# Predicted effects of single and paired swaps in a nanobody against the ribonuclease P protein component

Target, the ribonuclease P protein component from an Acidobacteriota bacterium: MRRRADFQRVYREGRKAVGRFVVVFAQTGEIGVRIGITASRRIGGAVVRNRARRRIRALVRQMEGTLANLHGEVVVNVRRGCAEAPWDLLVRDFAECLAKAVGRRGSPGG

Starting nanobody, numbered sequentially from its first residue: QVQLVESGGGLVQAGGSLRLSCAASGSISNIPIVGWYRQAPGKQRELVAAILLDGPANYADSVKGRFTLSRDNAKNTVYLQMNSLKPEDTAVYYCNVFRNRHYWGQGTQVTVSS

Predicted starting complex, target first:
């Protein structure tokens, strides 16, 4: 999922979770998973935006087993600081946002 | 470093159940992803189930409704309850956590006979 129209549909209809370094939008959809990554010019210049995208792509790749079974669309909007965030913090931030966006219904027990 | 030790595998007839356990060295309460993978002979390793933090478990389509993933943070243990087992579930099952990278156990064999 890389086209602007696809992103706008997920923004309108999906669940949203705002983290420190990312915003994750997710919507249940057809079989398979589609993942888009966006970086606005507001977060920095081209080098900063490309670094942030590369870091999110690397994280998505490491989580691909988990993501492949979500069956839907996910858009990750990078925020200021994503390019420089300590890796452990970025992973936790993304995982929290993803968990919230893909279907948390109240708190699961412990 | 996280060390993981699986247990609970074995031989079971089709339709039967097994419960796998994975004991972790140290706390798992803040690990973003914990779960189970499996690898059948001649096949690629595949995800069976995973939990993102305090979110719902995510399952491979082939095991949905039959397998249940849970974790007990106080015991630093991850469980996989496997019901209605089929011969195609035969594989080595690996406990997995993802913190900054993937950490793997040594695996436990599950064999489902017809």
């Amino acid at each position: 999922m890389r086209r602007r129209a696809d992103f706008q549909r997920v923004y309108r209809e999906g669940r949203k979770a705002v983290g420190r370094f990312v915003v994750v939008f997710a919507q249940t959809g057809e079989i398979g998973v589609r993942i888009g990554i966006t970086a606005s010019r507001r977060i920095g210049g081209a080098v900063v935006r490309n670094r942030a995208r590369r870091r999110i792509r690397a994280l998505v790749r490491q989580m691909e087993g988990t993501l492949a079974n979500l069956h839907g669309e996910v858009v990750v909007n990078v925020r200021r600081g994503c390019a420089e965030a300590p890796w452990d913090l970025l992973v936790r931030d993304f995982a929290e946002c993803l968990a919230k966006a893909v279907g948390r219904r109240g708190s699961p027990g412990g | 470093q996280v060390q993981l030790v699986e247990s609970g595998g074995g031989l079971v007839q089709a339709g039967g159940s097994l419960r796998l356990s994975c004991a972790a060295s140290g706390s798992i309460s803040n690990i973003p992803i914990v779960g189970w993978y499996r690898q059948a002979p001649g096949k690629q390793r595949e995800l069976v189930a995973a939990i993102l933090l305090d979110g719902p478990a995510n399952y491979a389509d082939s095991v949905k409704g039959r397998f249940t993933l849970s974790r007990d943070n106080a015991k630093n243990t991850v469980y996989l309850q496997m019901n209605s087992l089929k011969p195609e579930d035969t594989a080595v099952y690996y406990c997995n956590v993802f913190r900054n990278r993937h950490y793997w156990g040594q695996g436990t064999q599950v064999t489902v006979s017809s």

The complexes and the binding effects described here all come from computer modelling; none has been measured.

## CDR2 and CDR3 over the helix around Q62 and T66

Step 1 makes two swaps in the starting nanobody, A to S at position 50 in CDR2 and H to N at position 102 in CDR3. The pair comes out ahead in the prediction, so both swaps are carried forward and the doubly changed design becomes the incumbent. In the starting design, A50 has only a marginal contact with the target's T66, whereas S50 forms a hydrogen bond with it. At position 102, the H side chain hydrogen-bonds to the backbone of the target's Q62, and the N side chain does the same. Some contacts are lost nearby: the binder's P32 no longer touches R92, and its L52 no longer touches T66. The small polar side chain of S probably suits polar T66 better than A does, but the swaps arrive together, so neither can be given the credit.

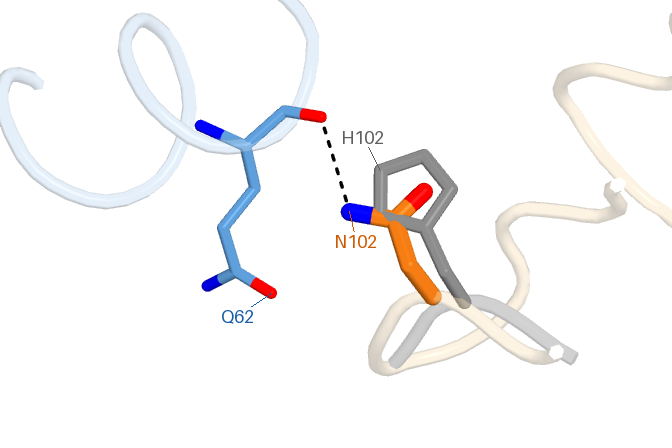
Close-up of H to N at position 102 beside the target's Q62, with the old side chain gray, the new one orange and the target residue blue. Each close-up shows one of several predicted models, with close polar atoms joined by dashes; the text follows the consensus of the predictions, so the two can differ.

## CDR1 at positions 30 and 33

Step 2 is the swap N to S at position 30, in CDR1. It is predicted to be neutral, and the incumbent stays as it was. Before and after the swap, the residue's backbone hydrogen-bonds to the target's R92. The side chain has no listed role in that bond, which may be why exchanging one small polar group for another matters so little.

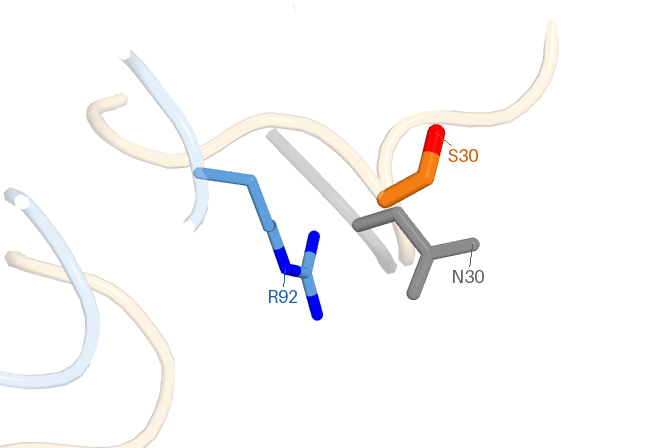
Close-up of N to S at position 30, with the target's R92.

Step 3 is the swap I to M at position 33, also in CDR1. The new design is less likely to bind, by the model, and the incumbent keeps I33. Both side chains rest against the target's M63 and T66, so the contacts themselves do not explain the drop. Both are also hydrophobic, which leaves shape as a possible cause: M is longer and more flexible than the compact, branched I.

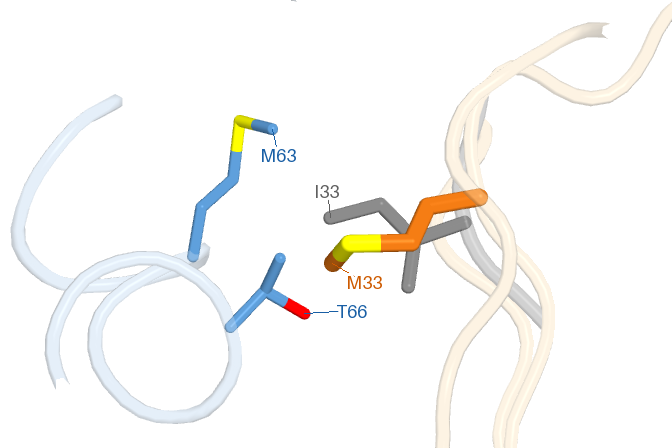
Close-up of I to M at position 33, with the target's M63 and T66.

## CDR2 at positions 55, 59 and 52

Step 4 is the swap G to R at position 55, in CDR2. It is favored by the calculation, and R55 joins the incumbent. G55 has no lasting contact with the target. R55 reaches the end of a target helix, where it lies against A99 and V102, and its side chain hydrogen-bonds to the backbone of G103 in the adjoining loop. The gain probably comes from this new contact rather than from charge attraction, since the target's own residues nearby include the positively charged K100, R104 and R105.

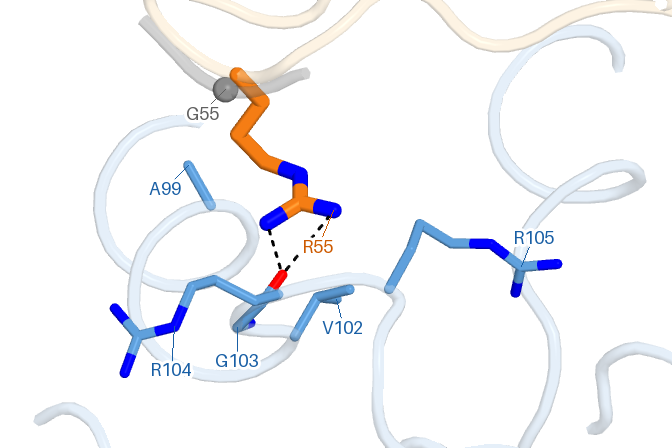
Close-up of G to R at position 55, with the target's A99, V102, G103, R104 and R105.

Step 5 is the swap Y to H at position 59, at the far end of CDR2. The prediction is neutral, with no meaningful change against the incumbent, which keeps Y59. Either residue only grazes the target's N69. A side chain with so slight a contact probably has little binding to gain or lose.

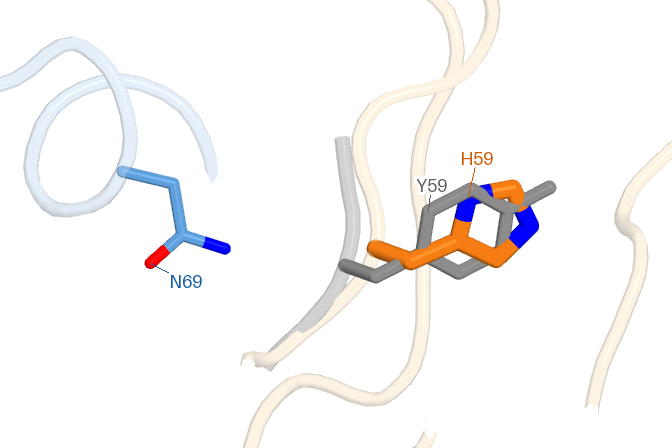
Close-up of Y to H at position 59, with the target's N69.

Step 6 is the swap L to Y at position 52, in CDR2. It is predicted to be strongly deleterious, and L52 stays in the incumbent. L52 sits against A95, L98 and A99, a hydrophobic stretch of target helix. The model cannot place Y52 with any confidence, so no replacement contacts can be described. The likely difficulty is size and polarity: Y is bulkier than L and carries a hydroxyl group into greasy surroundings.

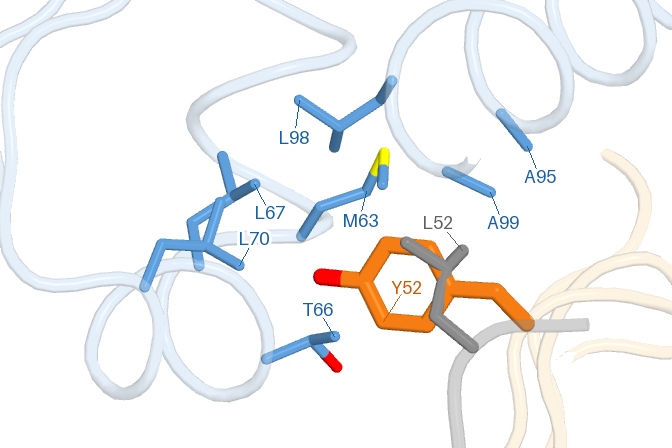
Close-up of L to Y at position 52, with the target's M63, T66, L67, L70, A95, L98 and A99.

## CDR3 and CDR2 at positions 102, 59 and 55

Step 7 is the swap N to G at position 102, in CDR3. The result falls far behind the incumbent in the prediction, and N102 is retained. The N side chain hydrogen-bonds to the backbone of the target's Q62; G has no side chain with which to do so, and only a faint contact with Q62 remains. Loss of that bond is the simplest explanation for the large drop.

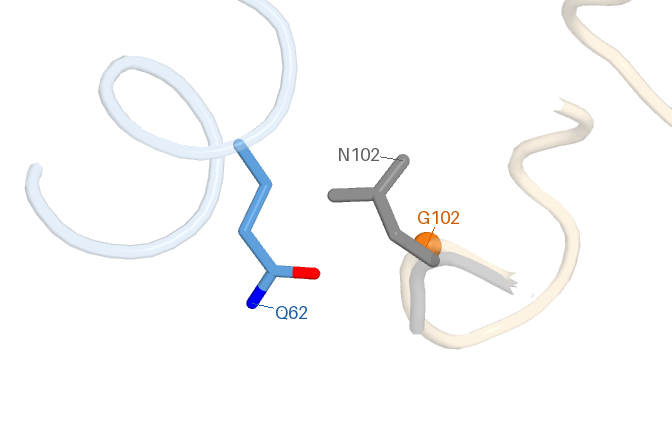
Close-up of N to G at position 102, with the target's Q62.

Step 8 is the swap Y to N at position 59, in CDR2. By the model, the new design is about as likely to bind as the incumbent, which is left unchanged. Here the contacts do shift. Y59 merely skims the target's N69, while N59 forms a hydrogen bond to it through its backbone, and the framework residue L47 also comes to rest against N69. Why these additions bring no predicted benefit is not clear from the contacts.

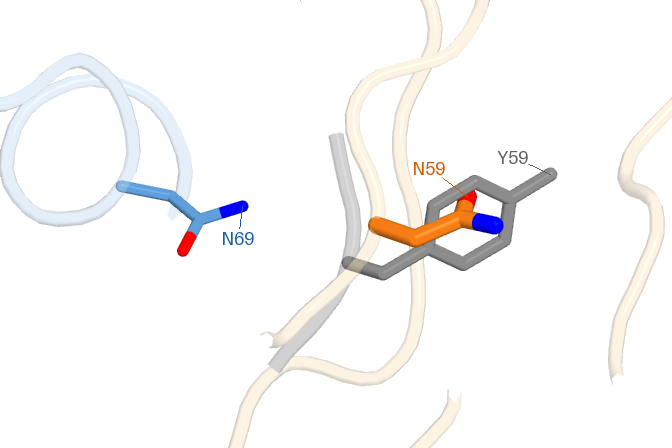
Close-up of Y to N at position 59, with the target's N69.

Step 9 is the swap N to Q at position 102, in CDR3. It is disfavored by the calculation, and the incumbent still carries N102. Q offers the same kind of polar group as N, and its side chain keeps the hydrogen bond to the backbone of the target's Q62. It is, however, one carbon longer, so a plausible reading is that the shorter side chain fits this spot better.

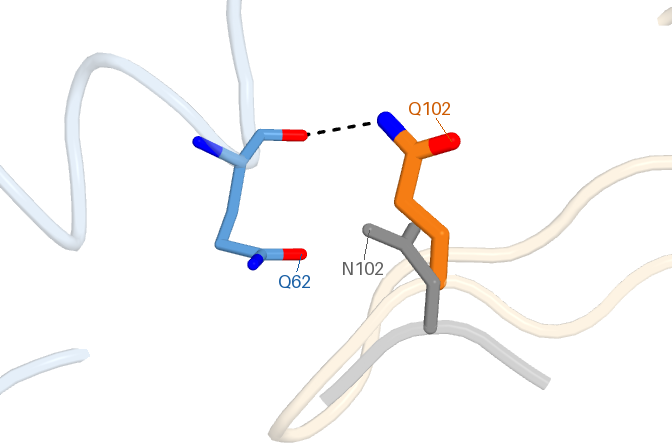
Close-up of N to Q at position 102, with the target's Q62.

Step 10 is the swap R to F at position 55, in CDR2. It comes out behind the incumbent in the prediction, and R55 remains. R55 lies along A99 and V102 and hydrogen-bonds to the backbone of G103. F55 still touches A99 and G103 but gives up V102 and the hydrogen bond. Because the F side chain has no polar group, it cannot replace that bond, which probably accounts for at least part of the loss.

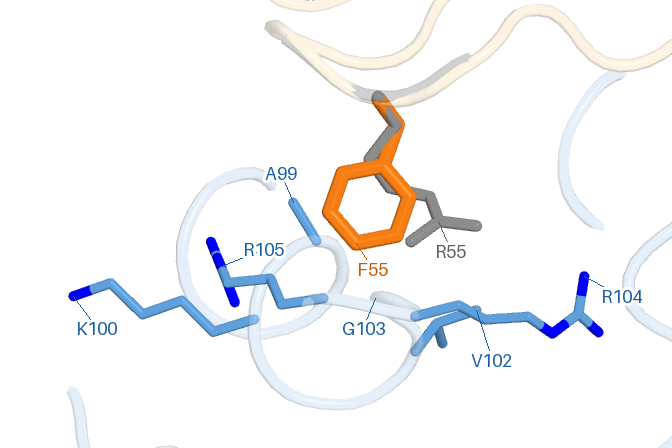
Close-up of R to F at position 55, with the target's A99, K100, V102, G103, R104 and R105.

## CDR2 paired with itself and with CDR3

Step 11 makes two swaps in CDR2, L to I at position 52 and Y to F at position 59. Together they are predicted to be deleterious, and neither enters the incumbent. I52 keeps the contacts of L52 with A95, L98 and A99 and adds one with T66. F59, like Y59, hardly meets N69. Elsewhere, L47 gains a contact with N69 while I33 loses T66. The contact changes do not account for the result, and the pair cannot be separated. The two single swaps tried at position 59 are neutral, which casts some suspicion on I52, but F59 has not been tested alone.

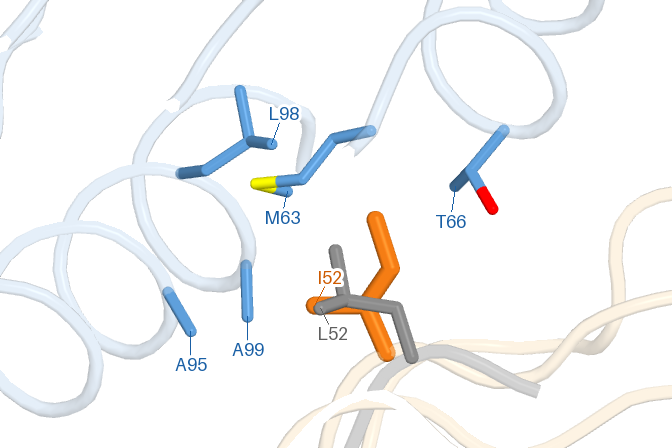
Close-up of L to I at position 52, with the target's M63, T66, A95, L98 and A99.

Step 12 makes two swaps, Y to L at position 59 in CDR2 and N to G at position 100 in CDR3. The double change is less likely to bind than the incumbent, by the model, and is not kept. L59 has the same marginal contact with N69 as Y59. The backbone of residue 100 hydrogen-bonds to the target's W87 with either N or G in place. Around them, N58 gains a hydrogen bond to N69, and L47 loses its contact with G65. Nothing here clearly explains the decline or shows which swap causes it.

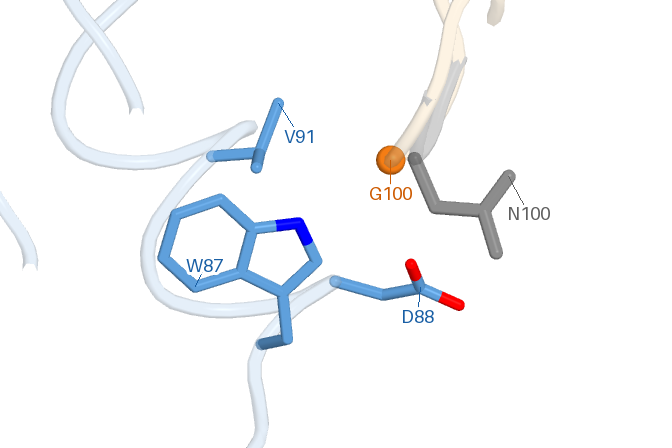
Close-up of N to G at position 100, with the target's W87, D88 and V91.

Step 13 makes two swaps in CDR2, L to M at position 52 and N to T at position 58. The calculation disfavors the pair, so the incumbent retains L52 and N58. M52 still touches L98 and A99 but no longer A95. N58 has slight contacts with T66 and N69, and T58 has no lasting one. The hydrogen bond from S50 to T66 disappears as well. A general loosening of CDR2 against the helix fits the lower ranking, though the share due to each swap is unknown.

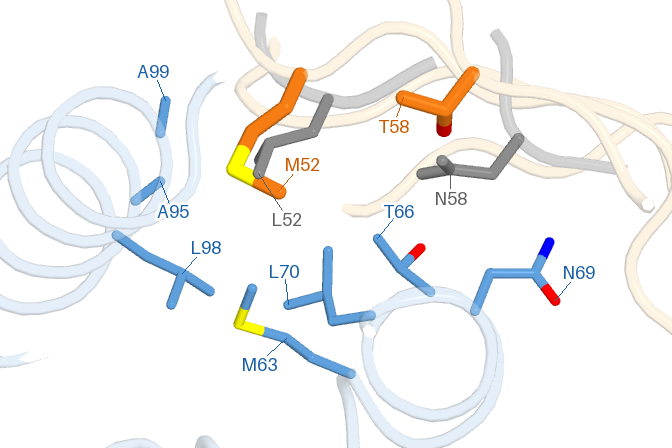
Close-up of L to M at position 52 and N to T at position 58, with the target's M63, T66, N69, L70, A95, L98 and A99.

## CDR1 at positions 32 and 33

Step 14 is the swap P to V at position 32, in CDR1. It is predicted to be beneficial, and V32 becomes part of the incumbent. Both residues are hydrophobic and both lie against the target's A95. The neighboring N30 even loses its backbone hydrogen bond to R92. The contacts therefore give no reason for the improvement.

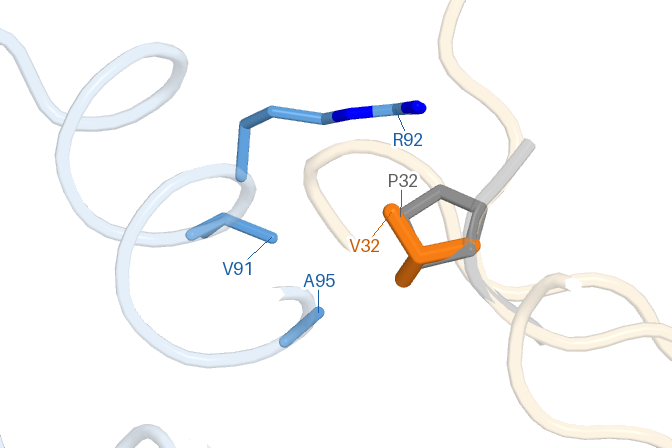
Close-up of P to V at position 32, with the target's V91, R92 and A95.

Step 15 is the swap I to Y at position 33, in CDR1. The new design is less likely to bind, by the model, and I33 stays. I33 touches both M63 and T66; Y33 keeps only T66. N100 in CDR3 gains a hydrogen bond to the target's D88, but this does not rescue the prediction. The larger, more polar Y side chain probably suits the neighborhood of M63 less well than I.

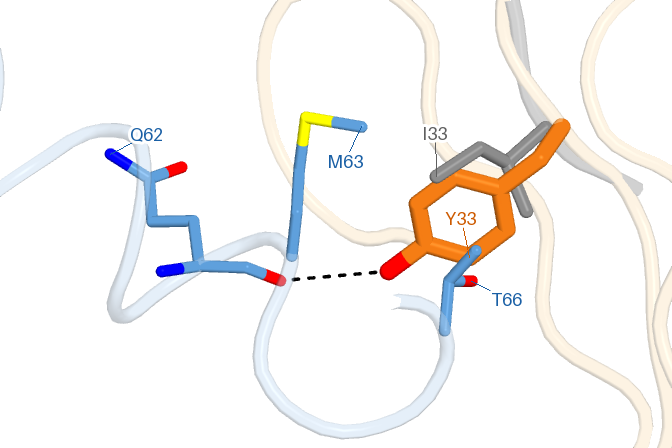
Close-up of I to Y at position 33, with the target's Q62, M63 and T66.

## CDR2 and CDR3 at positions 52, 101 and 98

Step 16 makes two swaps, L to Q at position 52 in CDR2 and R to N at position 101 in CDR3. The pair falls far behind the incumbent in the prediction and is not carried forward. L52 sits against L98 and A99, while R101 has only a fleeting contact with Q62. Neither new residue can be placed with confidence. A polar Q facing hydrophobic L98 is a likely contributor, but the effect of N101 has not been isolated.

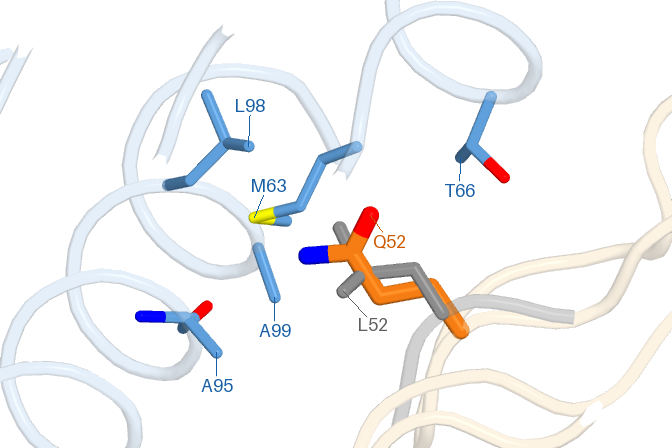
Close-up of L to Q at position 52, laid onto the earlier design's pose, with the target's M63, T66, A95, L98 and A99.

Step 17 is the swap F to L at position 98, in CDR3. It is predicted to be neutral, and the incumbent keeps F98. The F ring touches L59, Q62, M63 and V91; the smaller L reaches only Q62 and M63. At the same time, V32 gains a contact with R92 and L52 gains one with A95. These gains may offset the lost ones, and L remains hydrophobic, as the site seems to require.

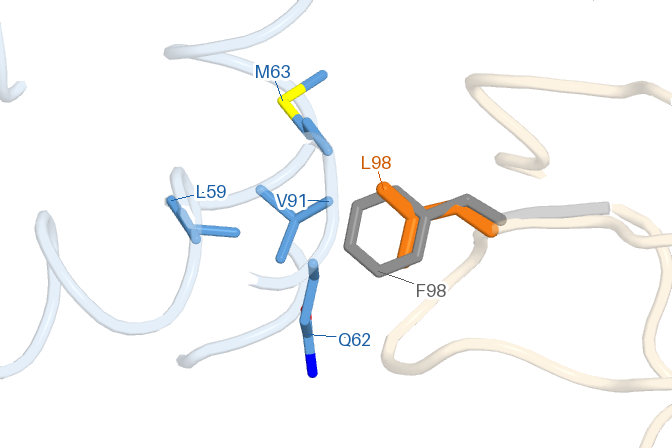
Close-up of F to L at position 98, with the target's L59, Q62, M63 and V91.

## The final design

The overall best is the design that holds V32, S50, R55 and N102, and it is predicted to bind far better than the starting nanobody.

Final nanobody: QVQLVESGGGLVQAGGSLRLSCAASGSISNIVIVGWYRQAPGKQRELVASILLDRPANYADSVKGRFTLSRDNAKNTVYLQMNSLKPEDTAVYYCNVFRNRNYWGQGTQVTVSS

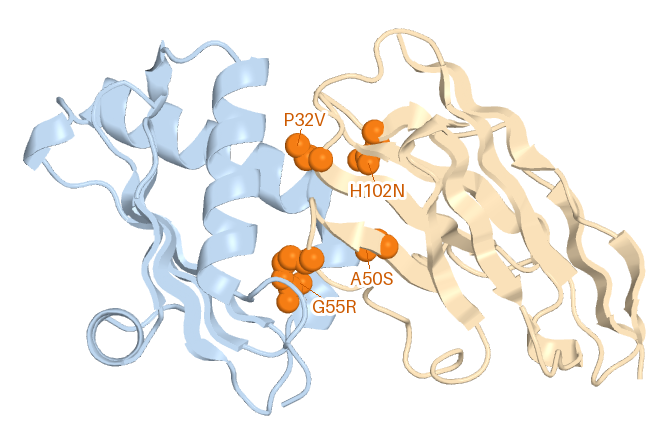
The whole final complex, with the target pale blue, the binder pale orange and the side chains that differ from the start shown as orange spheres.

## What this target wants from a binder

The predictions favor a hydrophobic core with small polar anchors around it. At position 52, L is the best choice tried: Y alone is strongly disfavored, and I, M and Q all appear in losing pairs. It faces A95, L98 and A99, so bulky or polar side chains there look risky. Position 33 favors I over M and Y against M63 and T66. Position 98 needs a hydrophobic side chain as far as the trials show, with F and L predicted to be equivalent. Position 32 favors V over P, for reasons the contacts leave open.

Among the polar positions, 102 is the most exacting. A short side chain that hydrogen-bonds to the backbone of Q62 is favored; G loses the bond and Q, though it keeps it, is too long to do as well. S at position 50 can bond to T66, but its benefit was seen only together with N102. At position 55, a long side chain that can both lie against A99 and V102 and form a hydrogen bond is favored over G and F.

Position 59 tolerates H or N in place of Y, so it offers little leverage; F and L there were tried only in losing pairs. N58 and N100 are best left alone until their swaps are tested singly. R99, which forms a modelled salt bridge with the target's D88, and L53, which rests against A95, E96 and A99, were never varied, so their importance is expected from their contacts, not shown by any trial.